Antibody variants against the BRCT domain of yeast replication factor C

The target is the BRCT domain of replication factor C subunit 1 from Saccharomyces cerevisiae. The site combines a loop near the start of the domain with a lysine-rich stretch, a short strand and neighboring helices. The binder is an antibody Fv with heavy and light chains. All structures and binding outcomes described here are computed rather than measured.

Target sequence: GKPNCLLGLTIVFTGVLPTLERGASEALAKRYGARVTKSISSKTSVVVLGDEAGPKKLEKIKQLKIKAIDEEGFKQLIAGMPAEGGDGEAA

Starting antibody: VH: QVQLVQSGAEVKKPGASVKVSCKASGYTFTDYYINWVRQAPRQGLEWMGMIVPEEGKARYAQKFKDRVTMTRDTSTSTVYMELSSLRSEDTAVYYCARPNGGKGSRGDLDYWGQGTLVTVSS VL: DIVMTQTPLSLSVTPGQPASISCRSSESLSDLTGYNYLYWYLHKPGQPPQLLIYLASNRASGVPDRFSGSGSGTDFTLKISRVEAEDVGVYYCMQNFLPRLTFGGGTKVEIK

Folding the sequences together gives this model.
């Protein structure tokens, strides 16, 4: 990934992600420039949804019209999230 | 009323740098991201990157990451885009643009500067 | 990056007749709640681009109701129900699903 590729985004993780544990996903987001918060608010840019997200949080996401993506969508937000070693790696 | 006023047209030689300014008024400068978009002759629109004025940090399109620097001066509510190692294909009109909603809530580019023509010729 | 493909490259339209512009994305622009992060702009000669449609189907402030956007996922359409002389220019779609914005190649609309 590229430095600051998530700059300007405020991200909330909720529910259980398929492969990333909460601490790892939050650290990854922070590493690339995102602000990570625990609570969904009008300042939230995107919510990364896993399984078993609470119904109140889902309702708030819809009420506030916040972009909601899954773990694969989160990985796609990170520009150049290829293997370490550079931007030109093959798929 | 939101206004973005850009610096005037520039003529540069290959290998030089250009720094275009975009002065914001009519809103709280640090509440909104500023994007830069250019259009070369007979080509489409191309996003170059964006700056978060509150933090003074920028995010760049991959194509430009090694040649572009975006900065701001909060005391004058002005953002700057500097493009170095200019080539003839960098001849374009450069625009600054702001979203309608704060910090990307709608994801659009609703307010645009008037554009700055940069001509790169030998 | 998400590639945006517009068709046609140009349109020549009799005044008062409808026009339709297609935009296709290389990846879905839909989030999990059904919003589509697709935007339409008009770029007239000598002016900066003008936002017409945000989030696929919402008209920006001041945009006449003859403009409408539709579509979801990877396929989107801008329609002009009755083309007028002031509608001449180049139309662009843009995505902001990924925070690396990309534009379509443009569709030039002319009056014949």

Numbering is sequential along each chain and follows no antibody scheme. Antibody residues are marked heavy or light, and the others belong to the target. Each candidate is made from, and compared with, the parent sequence, meaning the best design so far.

For binding to the target, is heavy V52L/light E27T an upgrade or a downgrade?

Prediction: A downgrade. In the parent sequence, heavy V52 in CDR-H2 rests against target L7, and light E27 in CDR-L1 hydrogen-bonds to Q76. The candidate cannot be placed reliably on the target, so its contacts offer no explanation.

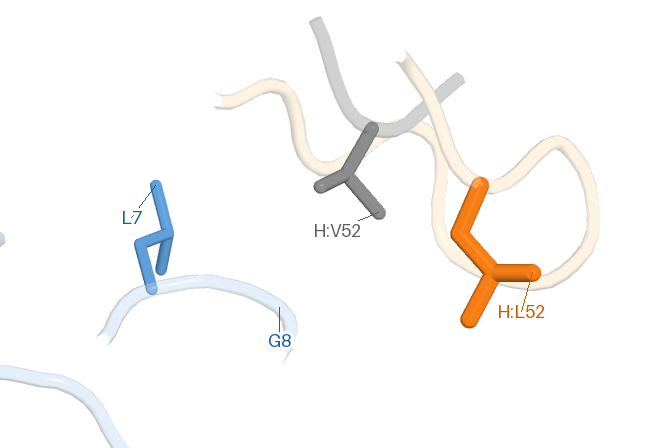
Heavy V52L beside target L7 and G8, with the old side chain gray, the new one orange and target residues blue. Only one of the repeated predictions is pictured each time, with dashes for its possible hydrogen bonds; the text counts only contacts that most of the models share.

Does heavy K57I/heavy K103L/light Y37E sacrifice binding strength?

Prediction: Yes, strength is sacrificed. Heavy I57 still meets target L7, light E37 still meets K67, and heavy L103 gains contact with K43. However, the antibody shifts, and despite new salt bridges it loses contacts with G8 and C5. No single change can be blamed.

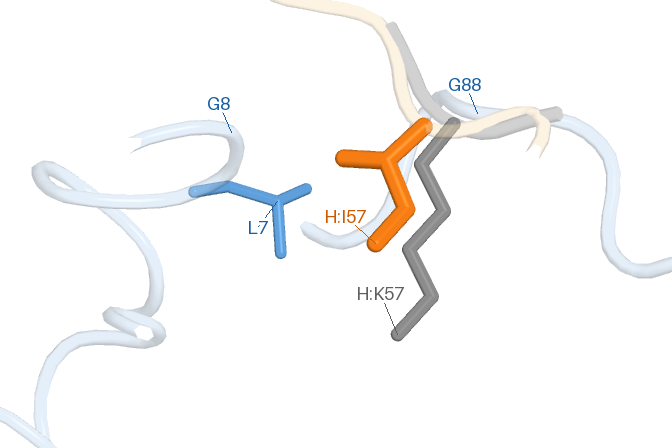
Heavy K57I near target L7, G8 and G88, with the old binder overlaid on the new pose.

If light N96D/R100P is introduced, does binding go down?

Prediction: Yes, it probably drops. In CDR-L3, light D96 keeps its backbone hydrogen bond to target K67 and adds a salt bridge. Proline, though, cannot donate the hydrogen bonds that light R100 makes to the backbone of Q76 and L77, a loss that may outweigh the new charge pair.

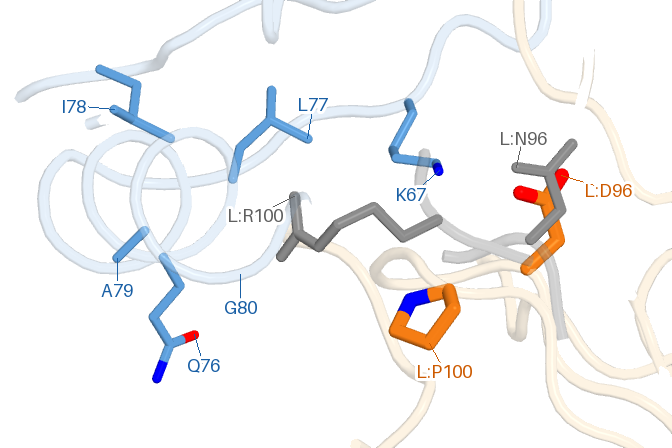
Light N96D/R100P with target K67 and Q76 through G80.

Is heavy K103G/heavy S105N/light Y35N an upgrade or a downgrade for binding?

Prediction: Neither; a sideways move. Heavy N105 in CDR-H3 hydrogen-bonds to the backbone of target S42, whereas the serine has no consistent partner. Light N35 largely gives up the tyrosine's contact with K65. Gains and losses may cancel, and the starting antibody remains the parent sequence.

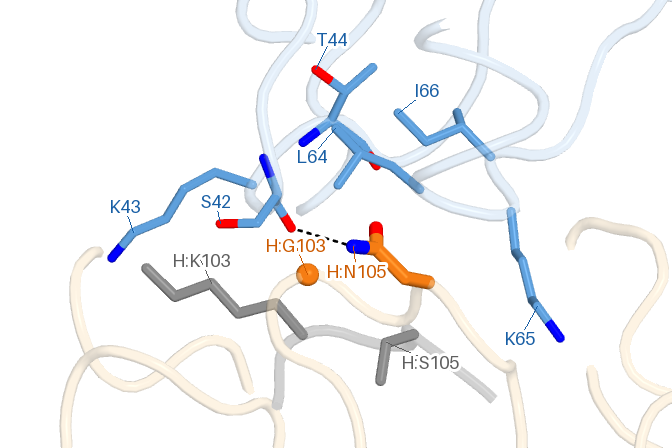
Heavy K103G/S105N with target S42 through T44 and L64 through I66.

Does heavy G102D/light Y37W cost binding strength?

Prediction: No, strength improves greatly, and both changes carry forward. Light Y37 in CDR-L1 contacts only target K67, while the larger tryptophan spans K65, I66 and K67. Its broad ring plausibly suits the long hydrocarbon stems of the lysines. Nearby, light T33 and light Y35 gain hydrogen bonds to K62. Heavy D102 only grazes S42, where glycine makes no lasting contact, and heavy S105 now bonds to the L64 backbone. The contacts suggest a role for tryptophan, but neither change is tested alone.

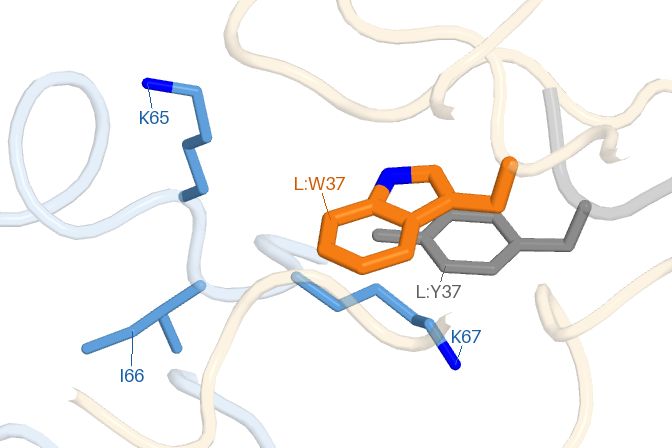
Light Y37W with target K65, I66 and K67.

If heavy S105G is introduced, does binding fall?

Prediction: No, it holds steady. Glycine loses the serine's hydrogen bond to the target L64 backbone and only brushes K65, suggesting that this bond adds little overall. The parent sequence keeps serine.

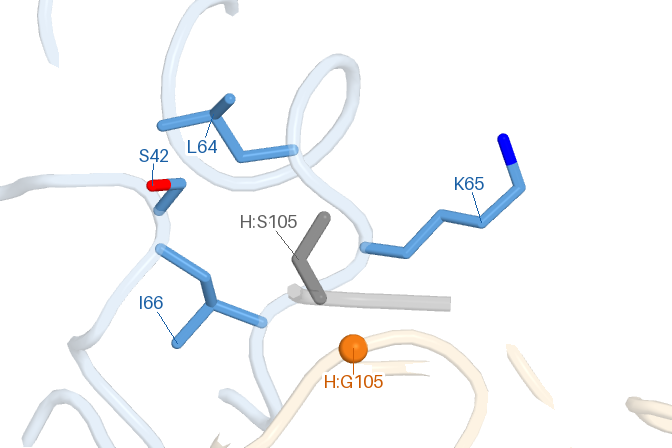
Heavy S105G with target S42, L64, K65 and I66.

For binding, is heavy S105W/light L32Y/light F97W an upgrade or a downgrade?

Prediction: A large downgrade. Light L32 in CDR-L1 nestles against target L49, A68, I69 and D70. Tyrosine keeps the backbone bond to A68 but loses I69 and D70. Heavy W105 trades the L64 bond for contacts with L9, S45, V46 and K67, while light W97 retains the phenylalanine's contacts with K67 and I69. The combined bulk may displace the antibody, whose light chain also loses contacts with K62, K65 and L9.

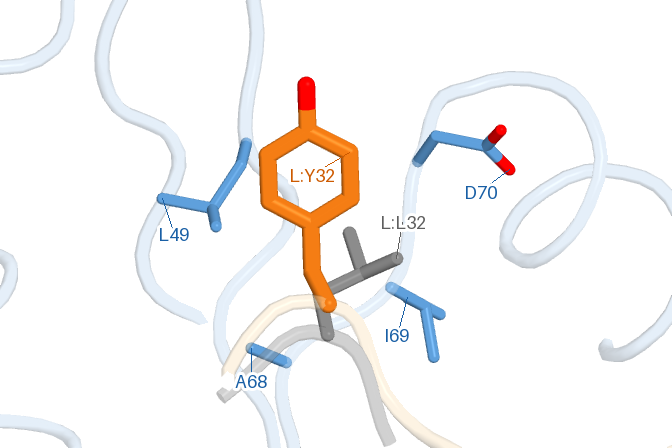
Light L32Y with target L49, A68, I69 and D70.

Does heavy V52E sacrifice binding strength?

Prediction: No, strength improves, and this candidate becomes the parent sequence. Valine here scarcely reaches target G8, while the longer glutamate lies against it. The antibody also repositions, letting heavy D102 hydrogen-bond to S42 and heavy Y60 meet G85, so the benefit may be partly indirect.

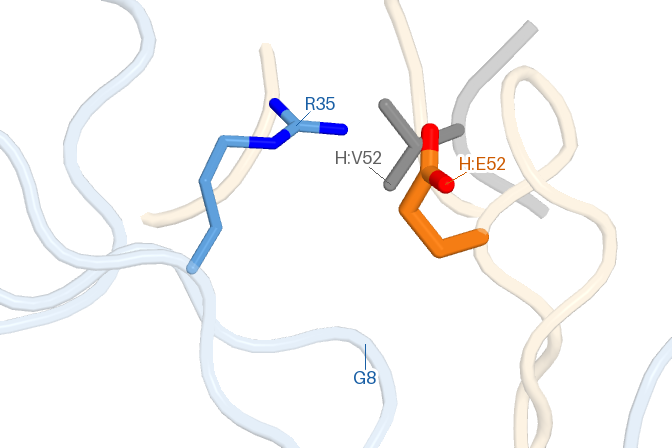
Heavy V52E with target G8 and R35.

With heavy Y33N/S105G, does binding go down?

Prediction: Yes, it drops. Heavy Y33 in CDR-H1 hydrogen-bonds to target S45 and the G8 backbone, but the shorter asparagine only skims G8. Heavy G105 gives up the L64 bond, and heavy D102 loses its bond to S42. New salt bridges to R35 and K43 apparently fail to compensate.

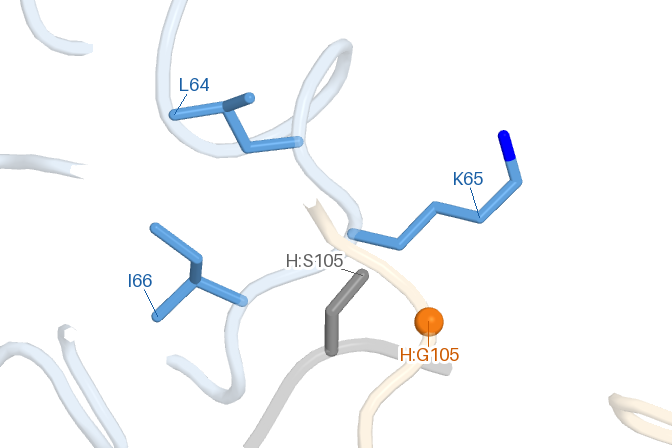
Heavy S105G with target L64, K65 and I66.

Is heavy S105G alone an upgrade or a downgrade, now that the parent sequence carries heavy E52?

Prediction: Neither; binding is about the same. The bond to target L64 goes again, while heavy G104 gains backbone hydrogen bonds with S42 and T44. By comparison, heavy Y33N looks like the costly part of the previous candidate, at least in this background.

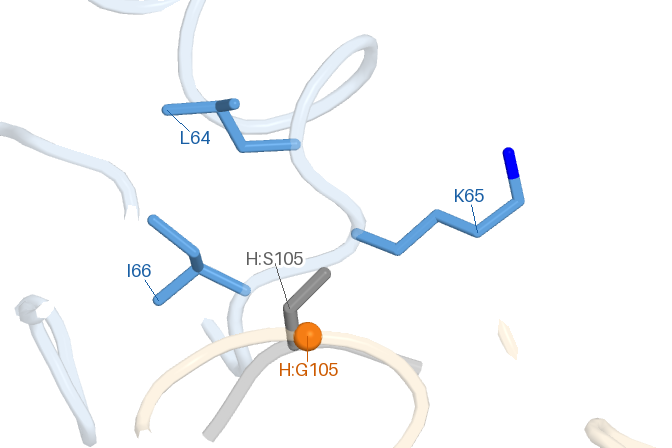
Heavy S105G beside target L64, K65 and I66.

Does heavy S105G/light Y35N give up binding strength?

Prediction: Yes, strength is lost. Light Y35 lies along target K62 and K65 and hydrogen-bonds to the K62 backbone, whereas asparagine finds no stable partner. Heavy G105 loses the L64 bond, but that change is neutral alone, so the missing tyrosine is the likely cause. Light Y35N may be tolerated in the earlier candidate because the starting antibody's tyrosine does not engage K62.

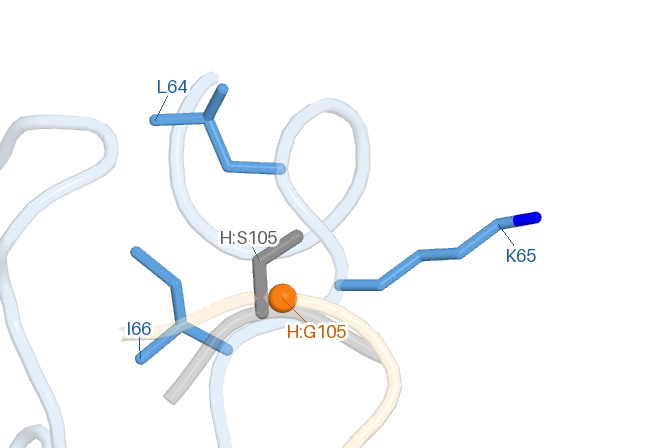
Heavy S105G near target L64, K65 and I66.

If heavy E55Y/light T33I is introduced, does binding weaken?

Prediction: Yes, it weakens. Heavy Y55 in CDR-H2 replaces a salt bridge to target R35 with a hydrogen bond and packing. Light I33 keeps the threonine's contacts with I61 and K62 and adds A68, but loses its backbone bond to K62. Heavy D102 also leaves S42. The lost polar contacts may matter more than the added ones.

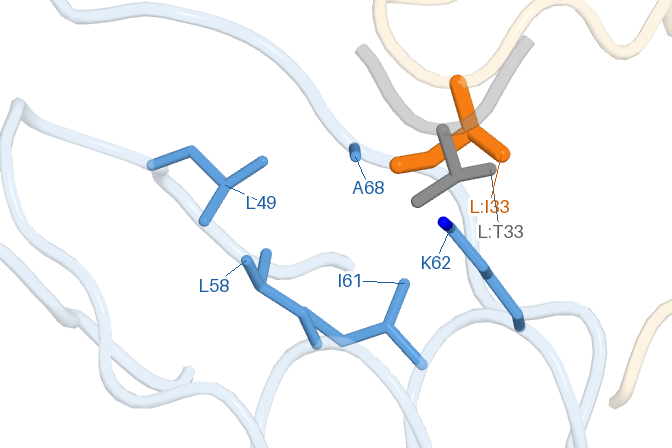
Light T33I with target L49, L58, I61, K62 and A68.

For binding to the target, is heavy K103G an upgrade or a downgrade?

Prediction: Neither; a sideways move. The lysine touches target K43, while glycine sits loosely near Q63, L64 and K65. As the antibody moves, heavy D31 and heavy Y32 take over contact with S42 from heavy D102, which may even things out. The parent sequence is unchanged.

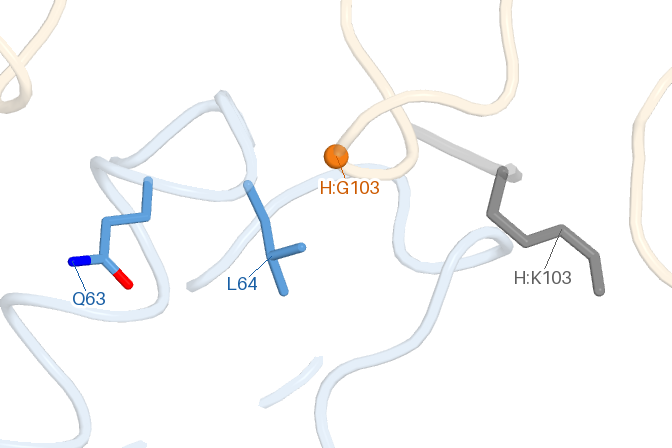
Heavy K103G near target Q63 and L64, with the old binder overlaid on the new pose.

Does light L32I/W37Y sacrifice binding strength?

Prediction: Yes, a great deal. Light L32 holds target L49 and A68 through D70, and light W37 covers K65 through K67. No dependable bound arrangement emerges for the candidate, so its contacts are unknown, but altering both neighboring patches may unseat CDR-L1.

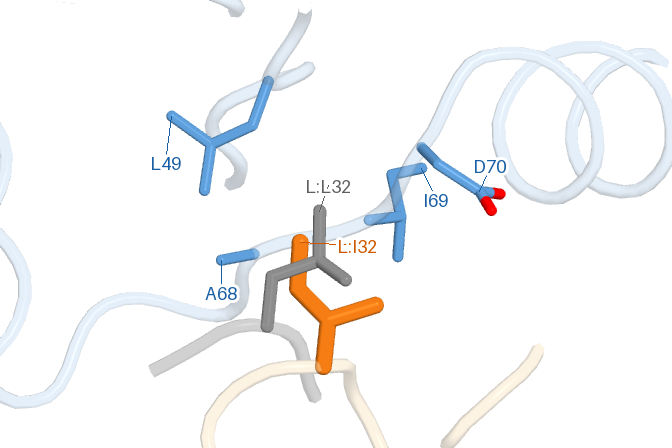
Light L32I with target L49, A68, I69 and D70.

With heavy A58T/D102Y, does binding fall?

Prediction: Yes, sharply. Heavy D102 hydrogen-bonds to target S42 and forms a salt bridge with K43, while the bulky, uncharged tyrosine merely rests against S42. Heavy position 58 makes only glancing contact before and after. The antibody shifts, and heavy Y33 loses its bonds to G8 and S45. Replacing the aspartate is a plausible cause, though it is not isolated.

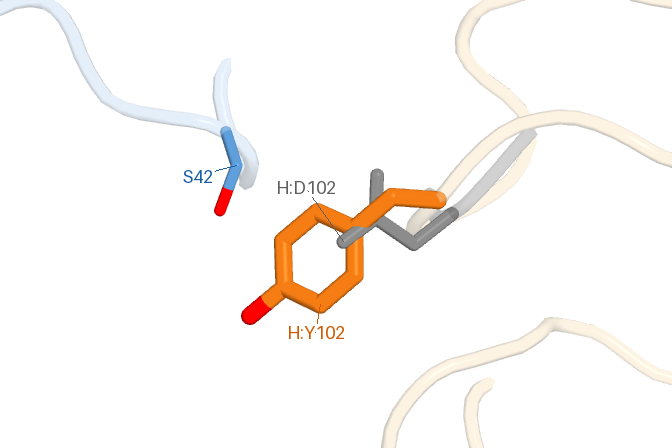
Heavy D102Y beside target S42, with the old binder overlaid on the new pose.

Is heavy Y33N/E52V/S105G an upgrade or a downgrade for binding?

Prediction: A slight upgrade, and all three changes carry forward. Heavy N33 and heavy G105 again give up hydrogen bonds to target G8, S45 and L64. However, heavy V52 sits against hydrophobic L7, where glutamate meets G8, and heavy R59 regains C5. Since heavy Y33N/S105G is a downgrade with glutamate retained, valine is favored in this setting. The preference at heavy position 52 appears to depend on the surrounding residues.

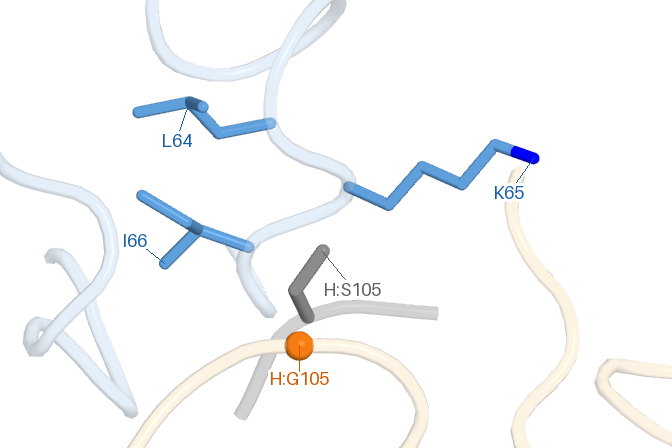
Heavy S105G alongside target L64, K65 and I66.

Does light L32I/W37Y cost binding strength in this new parent sequence?

Prediction: Yes, strength is lost. Light I32 keeps all the leucine's contacts. Light Y37 hydrogen-bonds to the target K67 backbone but loses the tryptophan's contact with I66, while light T33 and light Y35 loosen their hold on K62. This suggests that the larger ring helps seat the loop, although the two changes are not separated.

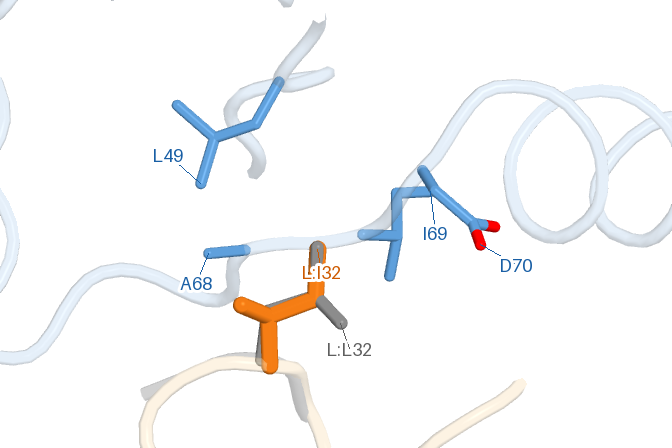
Light L32I beside target L49, A68, I69 and D70.

If heavy N33F/K57R/G105N is introduced, does binding go down?

Prediction: Yes, it drops steeply. Heavy F33 still only brushes target G8, heavy R57 still meets L7, and heavy N105 gains an L64 backbone bond and closer contact with K65. Elsewhere, heavy V52 leaves L7 and light W37 leaves I66. Those hydrophobic losses may contribute, but the contacts do not fully explain so large a fall.

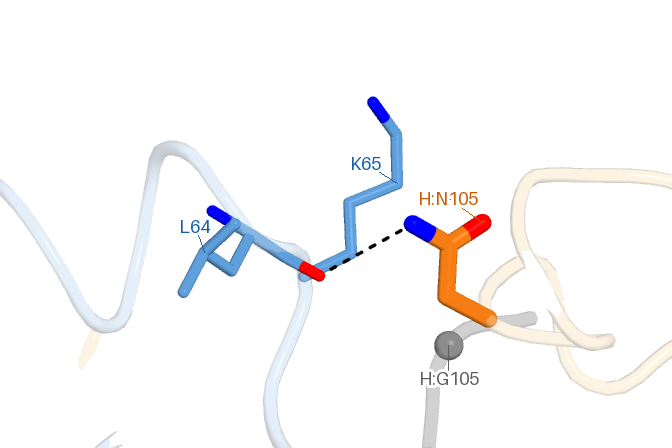
Heavy G105N with target L64 and K65.

The best design overall carries heavy Y33N/G102D/S105G and light Y37W, with heavy V52 as it is at the start. It is predicted to bind far better than the starting antibody, and its interface is modelled with confidence.

Final antibody: VH: QVQLVQSGAEVKKPGASVKVSCKASGYTFTDYNINWVRQAPRQGLEWMGMIVPEEGKARYAQKFKDRVTMTRDTSTSTVYMELSSLRSEDTAVYYCARPNGDKGGRGDLDYWGQGTLVTVSS VL: DIVMTQTPLSLSVTPGQPASISCRSSESLSDLTGYNWLYWYLHKPGQPPQLLIYLASNRASGVPDRFSGSGSGTDFTLKISRVEAEDVGVYYCMQNFLPRLTFGGGTKVEIK

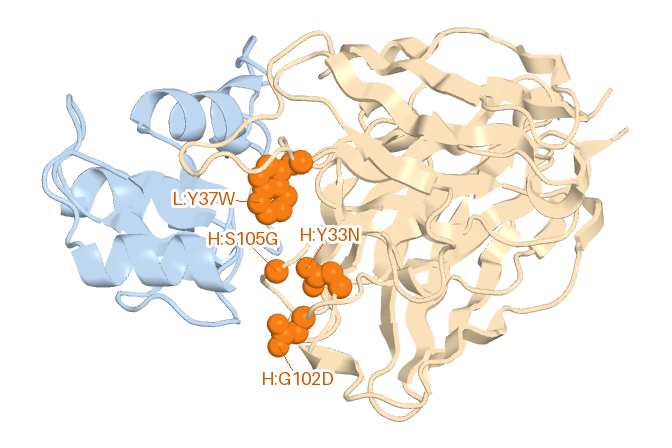
The final complex, with the target pale blue, the antibody pale orange and side chains that differ from the start as orange spheres.

The predictions favor an interface carried largely by the light chain. Light L32 supplies an aliphatic side chain against target L49 and A68 through D70, light W37 lays a broad ring over I66 and K67, and light Y35 and light T33 engage K62. Backbone hydrogen bonds from light L32, light N96 and light F97 secure the target strand at K67 and A68. On the heavy chain, V52, K57 and R59 cover target L7 and C5, although the better residue at position 52 depends on context. Aspartate is favored at heavy position 102, and glycine suffices at 105.

The predictions disfavor candidates that shrink light W37, remove light Y35 once it engages K62, put tyrosine at heavy position 102 or add several bulky rings at once, and probably those that replace light R100 with proline. Most of these changes are tested in combination, so the cautions apply most firmly to those combinations.